# Designing an antibody Fv against an Acb2/Tad1 hairpin domain-containing protein

Target sequence: MSDHRNEEPAEMVDSTSDDRIRNNVMRHEYRILDKSEKRRLQRIKDIGAALYFALDDLGISPELESAKQRAQEAVMWGVKHITR

Starting Fv, numbered sequentially along each chain: VH: EVQLQQSGPELVQPGASVKISCKTSGYTFTDHAMHWVKQSHGKSLEWIGGINPSNGKISYKQSFKDKATLTVDKSSSTAYMELNSLTSEDSAVYYCATQGSLYWGQGTLVTVSA VL: DILLTQSPAILSVSPGERVSFSCRASQSVGLILHWFQQRINGSPRLLIEYASYRASGIPSRFSGSGSGTDFTLTINSVESEDIADYYCQQRISTSQTFGSGTKLEIK

Predicted complex (target, then binder):
Amino acid sequence: MSDHRNEEPAEMVDSTSDDRIRNNVMRHEYRILDKSEKRRLQRIKDIGAALYFALDDLGISPELESAKQRAQEAVMWGVKHITR
Amino acid sequence: EVQLQQSGPELVQPGASVKISCKTSGYTFTDHAMHWVKQSHGKSLEWIGGINPSNGKISYKQSFKDKATLTVDKSSSTAYMELNSLTSEDSAVYYCATQGSLYWGQGTLVTVSA
Amino acid sequence: DILLTQSPAILSVSPGERVSFSCRASQSVGLILHWFQQRINGSPRLLIEYASYRASGIPSRFSGSGSGTDFTLTINSVESEDIADYYCQQRISTSQTFGSGTKLEIK
């Protein structure tokens, strides 16, 4: 299991401060995630990627291009929720 | 029944080119990407590239970009791979595969002899 | 490119034994890891897709597990027809890659 400790980029936002509340409107700054949040983030991305590529394996059609785009969007919103 | 029938073995000289065919049947050719895979004797499989037969869009592994050319003929439901400037390192069995690698051709042996 | 390392290179087992094949990725491939069987003089045959889902027509003695970087293919009771080379494949990147392979021998 890898340690979540990493070099922070400039302008990190603490998860327990009033700065987090303000940052959530537009997400100008990155927030530090804990191990549990990182694990959930990885899991939703992995599941979404599996759906995306399974749809790609079904074939080629406008419907499948739309389906793949929706899968990407679903993951985007899930990630935005976790990083709130 | 999905079938991918590849052209027969090739014995060629260094510096020559070879064009391998993969004729498909049992499904709608333009509904699925076609991929090509190299297997040198006693070695693992190596992805070469893939082609979308409906629009001709191609992706190549970088090391094959100047070696292989992928094309399709929609009217005959056939995919092609041309290998140029052959060397002994190109001696291998070449496969076509489709539908998420569920269906594979029988392989085409290419032998480049000095 | 994502390197897939399979170990061991050769597995030698008796019929009826349980055997496991290891595939390790140089970086996470999530669940986008597939397993193939290749008998002598044959084409690759898809066994397991997306780490754990058996392809159509594959016997239930085959199973797969894992995510991220560490994956396992298991045959719970080896049969003589299982003599083959086994390969893992990732397709998460545009430049797909296959593992180094494991040869299964039956004593």
């Amino acid at each position: 299991m890898s340690d979540h400790r990493n070099e922070e980029p400039a302008e990190m936002v603490d998860s327990t401060s009033d700065d987090r509340i303000r940052n959530n409107v537009m997400r100008h700054e990155y927030r530090i995630l804990d191990k549990s949040e990182k694990r959930r983030l990885q899991r939703i991305k992995d599941i979404g990627a599996a759906l995306y590529f399974a749809l790609d394996d079904l074939g080629i059609s406008p419907e499948l291009e739309s389906a793949k785009q929706r899968a990407q969007e679903a993951v985007m919103w899930g990630v935005k929720h976790i990083t709130r | 029944e999905v079938q991918l029938q590849q052209s027969g073995p090739e014995l060629v000289q260094p510096g020559a080119s070879v064009k391998i065919s993969c004729k498909t049947s049992g499904y709608t050719f333009t509904d699925h990407a076609m991929h090509w895979v190299k297997q040198s004797h006693g070695k693992s499989l190596e992805w070469i590239g893939g082609i979308n037969p409906s629009n001709g869009k191609i992706s190549y592994k970088q090391s094959f970009k100047d070696k292989a050319t992928l094309t399709v003929d929609k009217s005959s439901s056939t995919a092609y791979m041309e290998l140029n400037s052959l060397t002994s390192e190109d001696s291998a069995v070449y496969y076509c595969a489709t539908q998420g690698s569920l269906y594979w051709g029988q392989g085409t042996l290419v032998t480049v002899s000095a | 490119d994502i390197l897939l390392t399979q170990s061991p290179a050769i597995l030698s087992v008796s019929p009826g034994e349980r055997v496991s094949f290891s595939c390790r990725a140089s970086q996470s491939v999530g669940l986008i890891l597939h397993w193939f069987q290749q008998r002598i003089n044959g084409s690759p045959r898809l066994l397991i897709e997306y780490a754990s889902y058996r392809a159509s027509g594959i016997p239930s003695r085959f199973s797969g597990s894992g995510s991220g970087t560490d994956f396992t293919l298991t045959i719970n009771s080896v049969e003589s027809e299982d003599i083959a080379d086994y390969y893992c494949q990732q397709r998460i990147s545009t430049s797909q890659t296959f593992g180094s392979g494991t040869k299964l021998e039956i004593k």

Every structure and outcome here was computed by modelling, and none was measured in an experiment.

## The target's helical face and adjoining loop

Step 1 combined heavy-chain T30I + light-chain R91K. T30 grazed target I60, and R91 formed a salt bridge with target D57. The modelled interface was essentially unchanged, so neither substitution was kept. I30 still only grazed I60, and light-chain I92 now rested against target F53. K91 retained the salt bridge, as expected of another positive side chain.

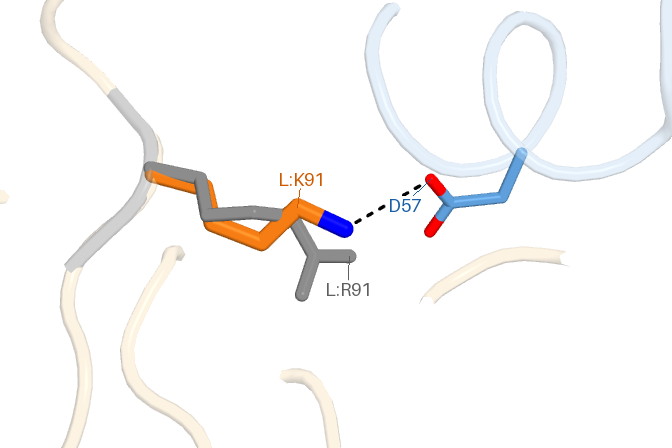
Light-chain R91K beside target D57, with the old side chain gray, the new one orange and the target blue. Dashes in these pictures mark polar contacts in a single prediction; the text follows the consensus of the predictions, so the two can differ.

Step 2 made light-chain G30H in CDR-L1, where glycine lightly touched target D46. The modelled interface deteriorated, and the starting Fv remained the working design. The variant had no reliable pose. Histidine may have crowded the helix or strained a loop that needed glycine's flexibility.

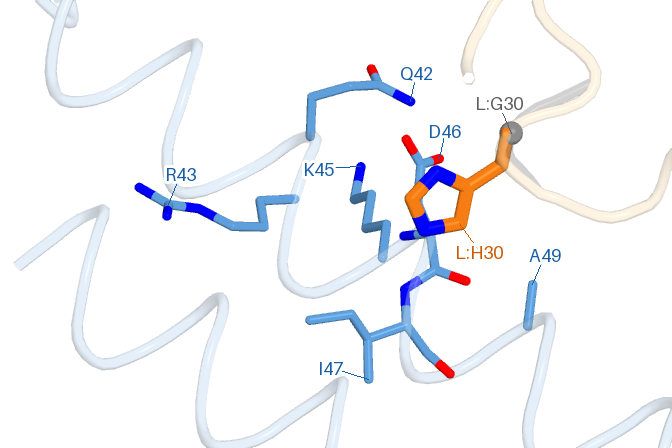
Light-chain G30H, laid onto the earlier pose, near target Q42, D46 and A49.

Step 3 tried heavy-chain N52V in CDR-H2, where asparagine brushed target I60. The substitution was dropped because the modelled interface deteriorated. Valine might seem a natural partner for isoleucine, but the complex could not be modelled with confidence, leaving the cause unclear.

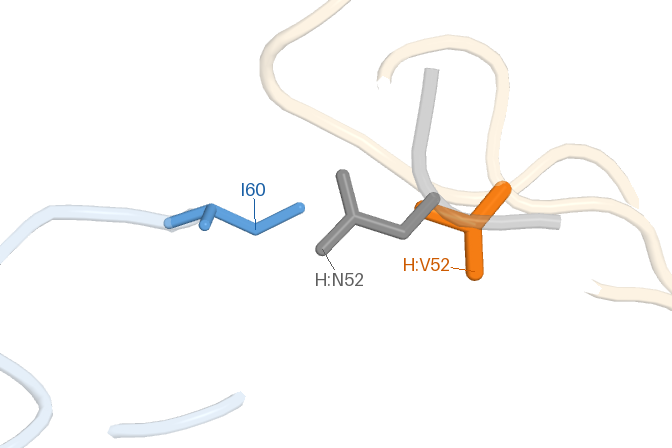
Heavy-chain N52V beside target I60.

Step 4 paired light-chain Y50N + I92W. Y50 lay against target A50, F53 and A54, and hydrogen-bonded to D57 and the backbone of F53 and A54. I92 just reached F53. The modelled interface deteriorated, and both were discarded. No dependable pose emerged, and either the lost aromatic ring or the bulky tryptophan could have been responsible.

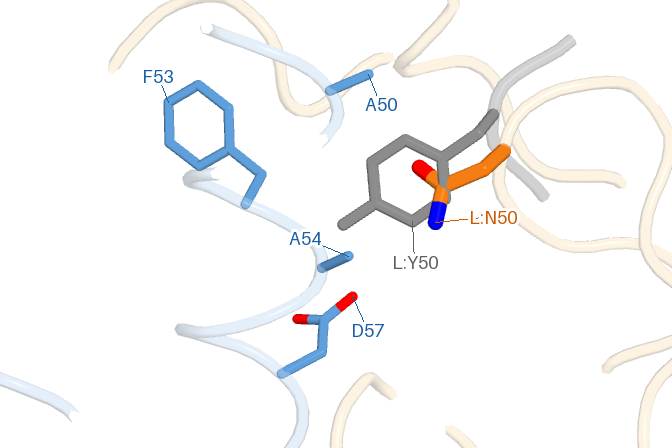
Light-chain Y50N near target A50, F53, A54 and D57.

Step 5 combined heavy-chain D31N + light-chain Y50F. D31 shared a backbone-to-backbone hydrogen bond with target I60, while Y50 made the contacts just described. The modelled interface improved, and both entered the working design. N31 kept the backbone bond, and F50 kept the packing on target A50, F53 and A54 without tyrosine's hydrogen bonds. The ring thus appeared to matter more than the hydroxyl. Removing a negative charge near an acidic surface may also have helped, but neither substitution was tested alone.

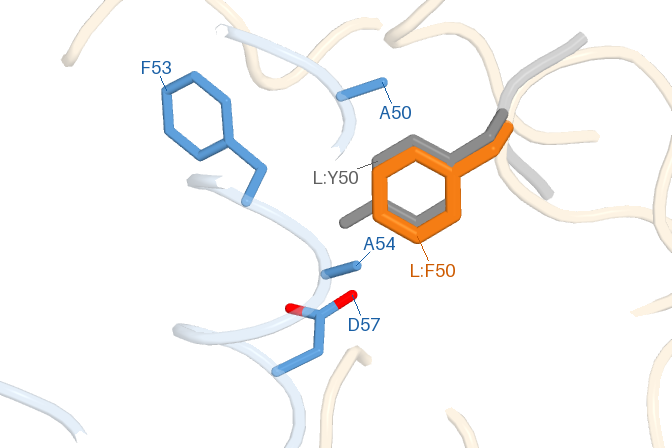
Light-chain Y50F with target A50, F53, A54 and D57.

Step 6 made heavy-chain N52Q, lengthening a residue that now sat firmly against target I60. The modelled interface deteriorated, so asparagine stayed. Q52 also packed against I60, and the contacts offered no explanation. Together with the valine result, this suggested a preference for asparagine's particular size and polarity.

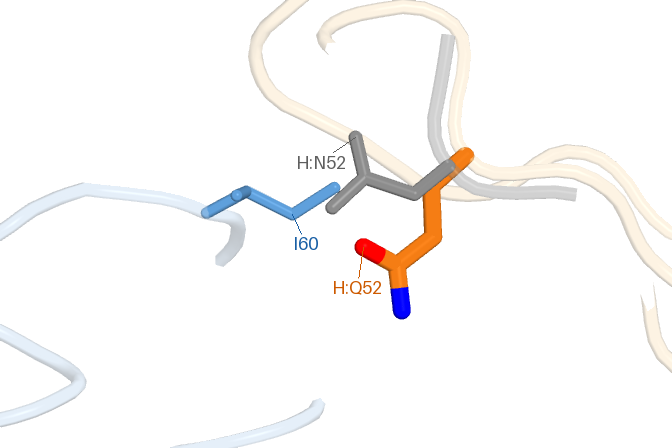
Heavy-chain N52Q beside target I60.

Step 7 repeated light-chain G30H on the updated working design, where glycine still skimmed target D46. Again the modelled interface deteriorated, and glycine was retained. The pose was once more uncertain, consistent with histidine fitting poorly in either background.

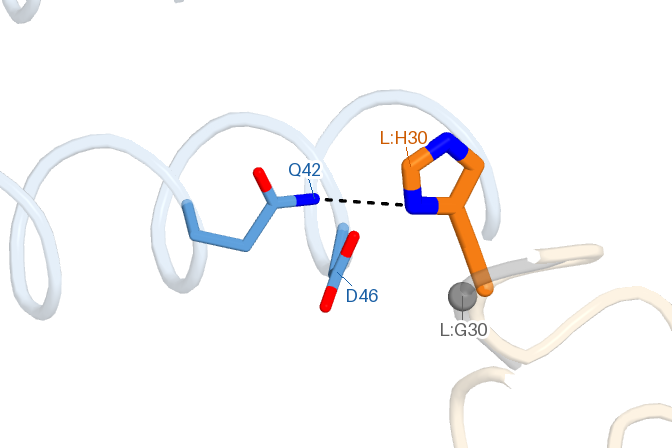
Light-chain G30H near target Q42 and D46.

## Around target D56 and D57

Step 8 introduced heavy-chain A33K in CDR-H1, where alanine made only marginal contact with target I60. This improved the modelled interface and was carried forward. K33 formed a salt bridge with target D56 and packed against I60. Lysine probably suited the site because its hydrocarbon stem could cover a nonpolar neighbor while its charged tip reached the carboxylate.

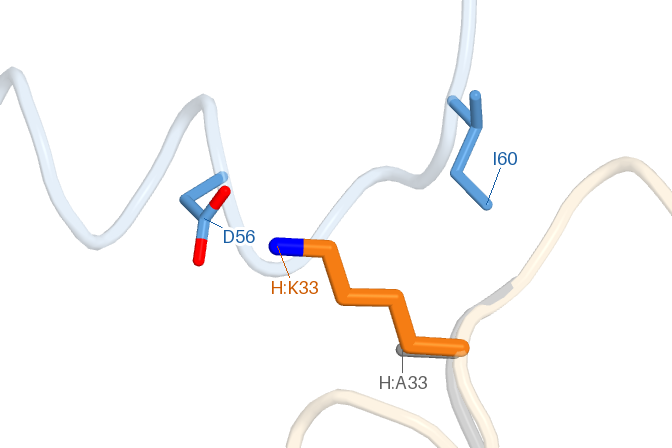
Heavy-chain A33K with target D56 and I60.

Step 9 made heavy-chain L102G in CDR-H3, at a residue with no consistent target contact. The modelled interface improved, and G102 joined the working design. Glycine made no consistent contact either, but heavy-chain Q99 gained hydrogen bonds to target D56 and D57. Heavy-chain K33 also came near target K68, a potentially repulsive pairing. The benefit was probably indirect, with glycine letting the loop reposition Q99.

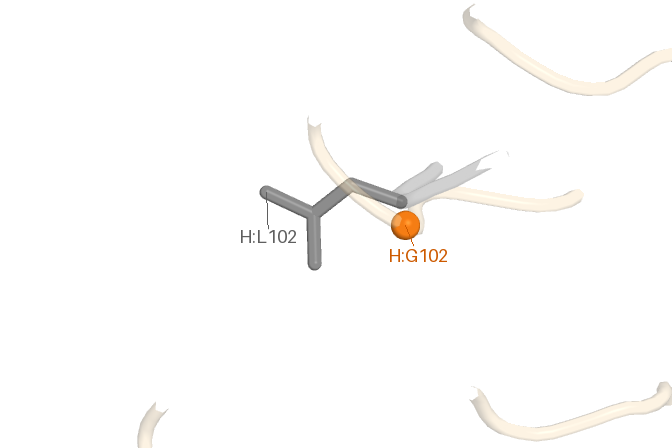
Heavy-chain L102G, with no target residue close enough to be drawn.

Step 10 combined heavy-chain Q99R + light-chain R91K. Q99 hydrogen-bonded to target D56 and D57, and R91 was salt-bridged to D57. The modelled interface deteriorated, and neither was adopted. K91 preserved the bridge and heavy-chain N52 settled against target I60, but R99 only brushed D57. Since R91K had been tolerated in step 1, the lost glutamine bonds were the likelier cause.

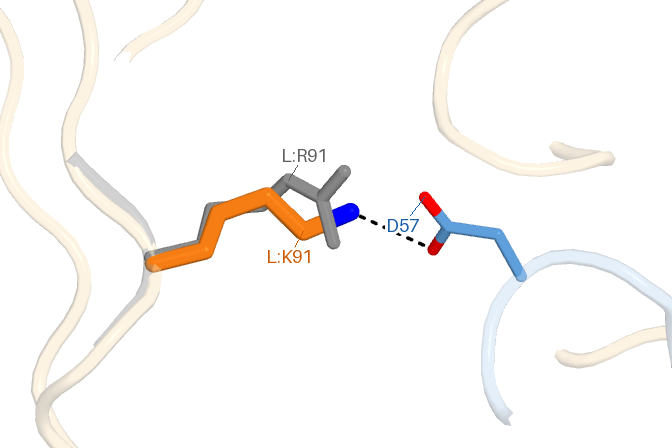
Light-chain R91K beside target D57.

## Side chains along the target helix

Step 11 tried light-chain I32V, shortening a residue that covered target A49, A50 and F53. The modelled interface held steady, and the working design kept isoleucine. V32 lost contact with A50 but retained A49 and F53, apparently enough for this nonpolar patch.

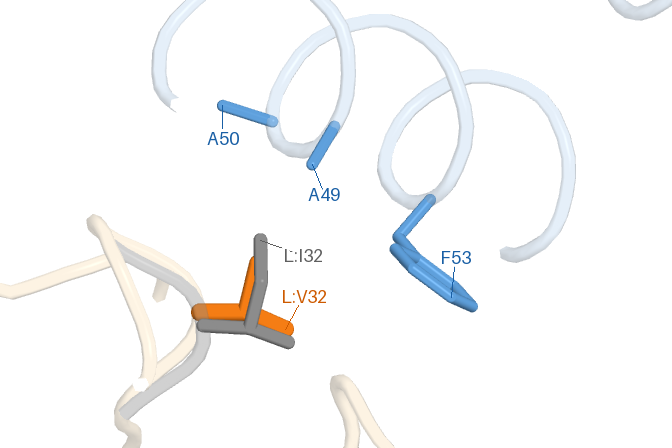
Light-chain I32V against target A49, A50 and F53.

Step 12 made heavy-chain Q99K alone, replacing the amide bonded to target D56 and D57. The modelled interface deteriorated, so glutamine stayed. Heavy-chain N52 again leaned on target I60, while K99, like arginine before it, hardly reached D57. Hydrogen-bond geometry seemed to matter more here than positive charge.

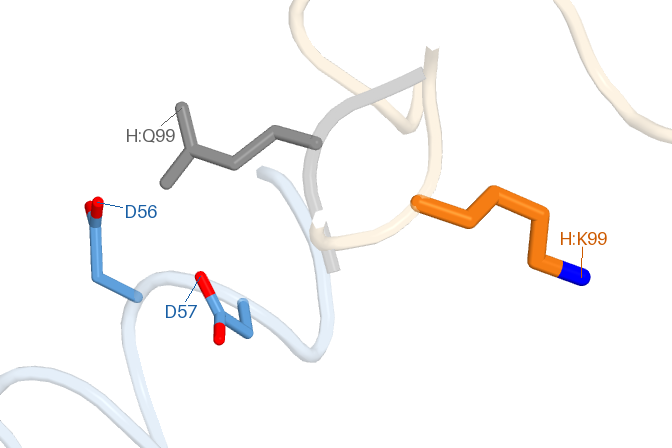
Heavy-chain Q99K near target D56 and D57.

## CDR-L3 and the contacts near target I60

Step 13 paired heavy-chain N52Q + light-chain S95P. N52 lightly touched target I60, and S95 had no lasting target contact. The modelled interface deteriorated sharply, and the pair was discarded. Q52 packed against I60, while P95 stayed off the target. Heavy-chain H32 gained packing on target G59, and light-chain I92 on F53. However, heavy-chain K33 left I60 and K68, and heavy-chain Q99 lost its bond to D56. N52Q had already been unfavorable alone, and proline may have added to the disruption by reshaping CDR-L3.

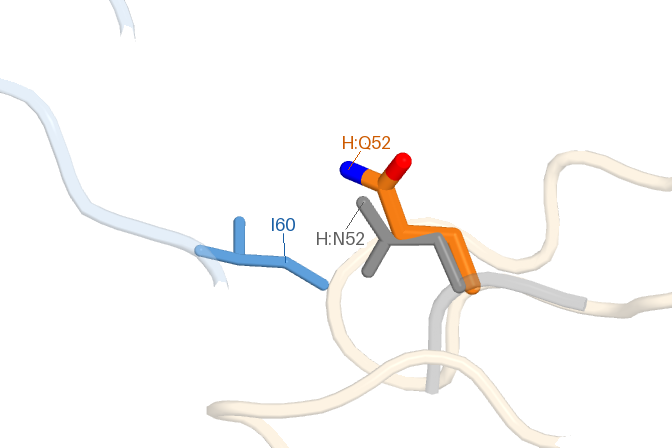
Heavy-chain N52Q beside target I60.

Step 14 combined light-chain S28N + R91L. S28 grazed target Q42, and R91 held its salt bridge with target D57. A large deterioration of the modelled interface followed, and neither was kept. N28 brushed Q42 and D46, while L91 merely skimmed F53. Losing the salt bridge was the likeliest cause, although the substitutions were not separated.

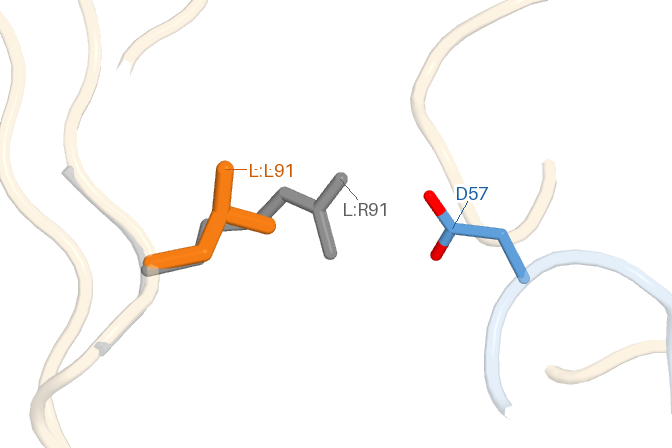
Light-chain R91L near target D57.

Step 15 made heavy-chain H32N + light-chain I92V. H32 lightly touched target D57, L58, G59 and I60, and I92 grazed F53. The modelled interface deteriorated, leaving the working design unchanged. N32 no longer reached L58, V92 still grazed F53, and heavy-chain K33 moved away from target K68. These small shifts did not clearly explain the result.

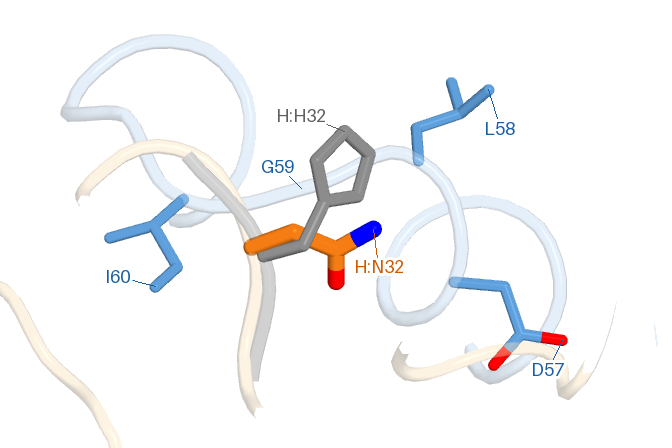
Heavy-chain H32N near target D57, L58, G59 and I60.

## The complete interface

The best design carried heavy-chain D31N + A33K + L102G and light-chain Y50F. Its modelled interface was greatly improved over the start, though predicted with only moderate confidence.

Final sequence: VH: EVQLQQSGPELVQPGASVKISCKTSGYTFTNHKMHWVKQSHGKSLEWIGGINPSNGKISYKQSFKDKATLTVDKSSSTAYMELNSLTSEDSAVYYCATQGSGYWGQGTLVTVSA VL: DILLTQSPAILSVSPGERVSFSCRASQSVGLILHWFQQRINGSPRLLIEFASYRASGIPSRFSGSGSGTDFTLTINSVESEDIADYYCQQRISTSQTFGSGTKLEIK

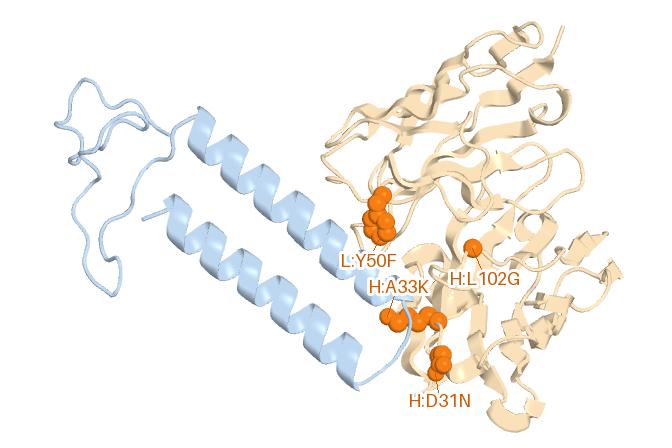
The final complex, with the target pale blue, the binder pale orange and the substituted side chains as orange spheres.

On the helical patch of target A49, A50, F53 and A54, the predictions favored nonpolar cover from light-chain L31, isoleucine or valine at 32, and an aromatic ring at 50. Target D56 and D57 were best met by heavy-chain K33, the neutral amide of heavy-chain Q99 and a positive residue at light-chain 91. Heavy-chain G102 appeared to help position Q99. Target I60 was held by the stem of heavy-chain K33 and the backbone of heavy-chain N31.

The predictions argued against histidine at light-chain 30, valine or glutamine at heavy-chain 52, and lysine or arginine at heavy-chain 99. From paired substitutions, they also cautioned against removing the ring at light-chain 50 or the charge at light-chain 91. Like charges remained close between light-chain E49 and target D57, and between heavy-chain K33 and target K68, but their cost was never isolated.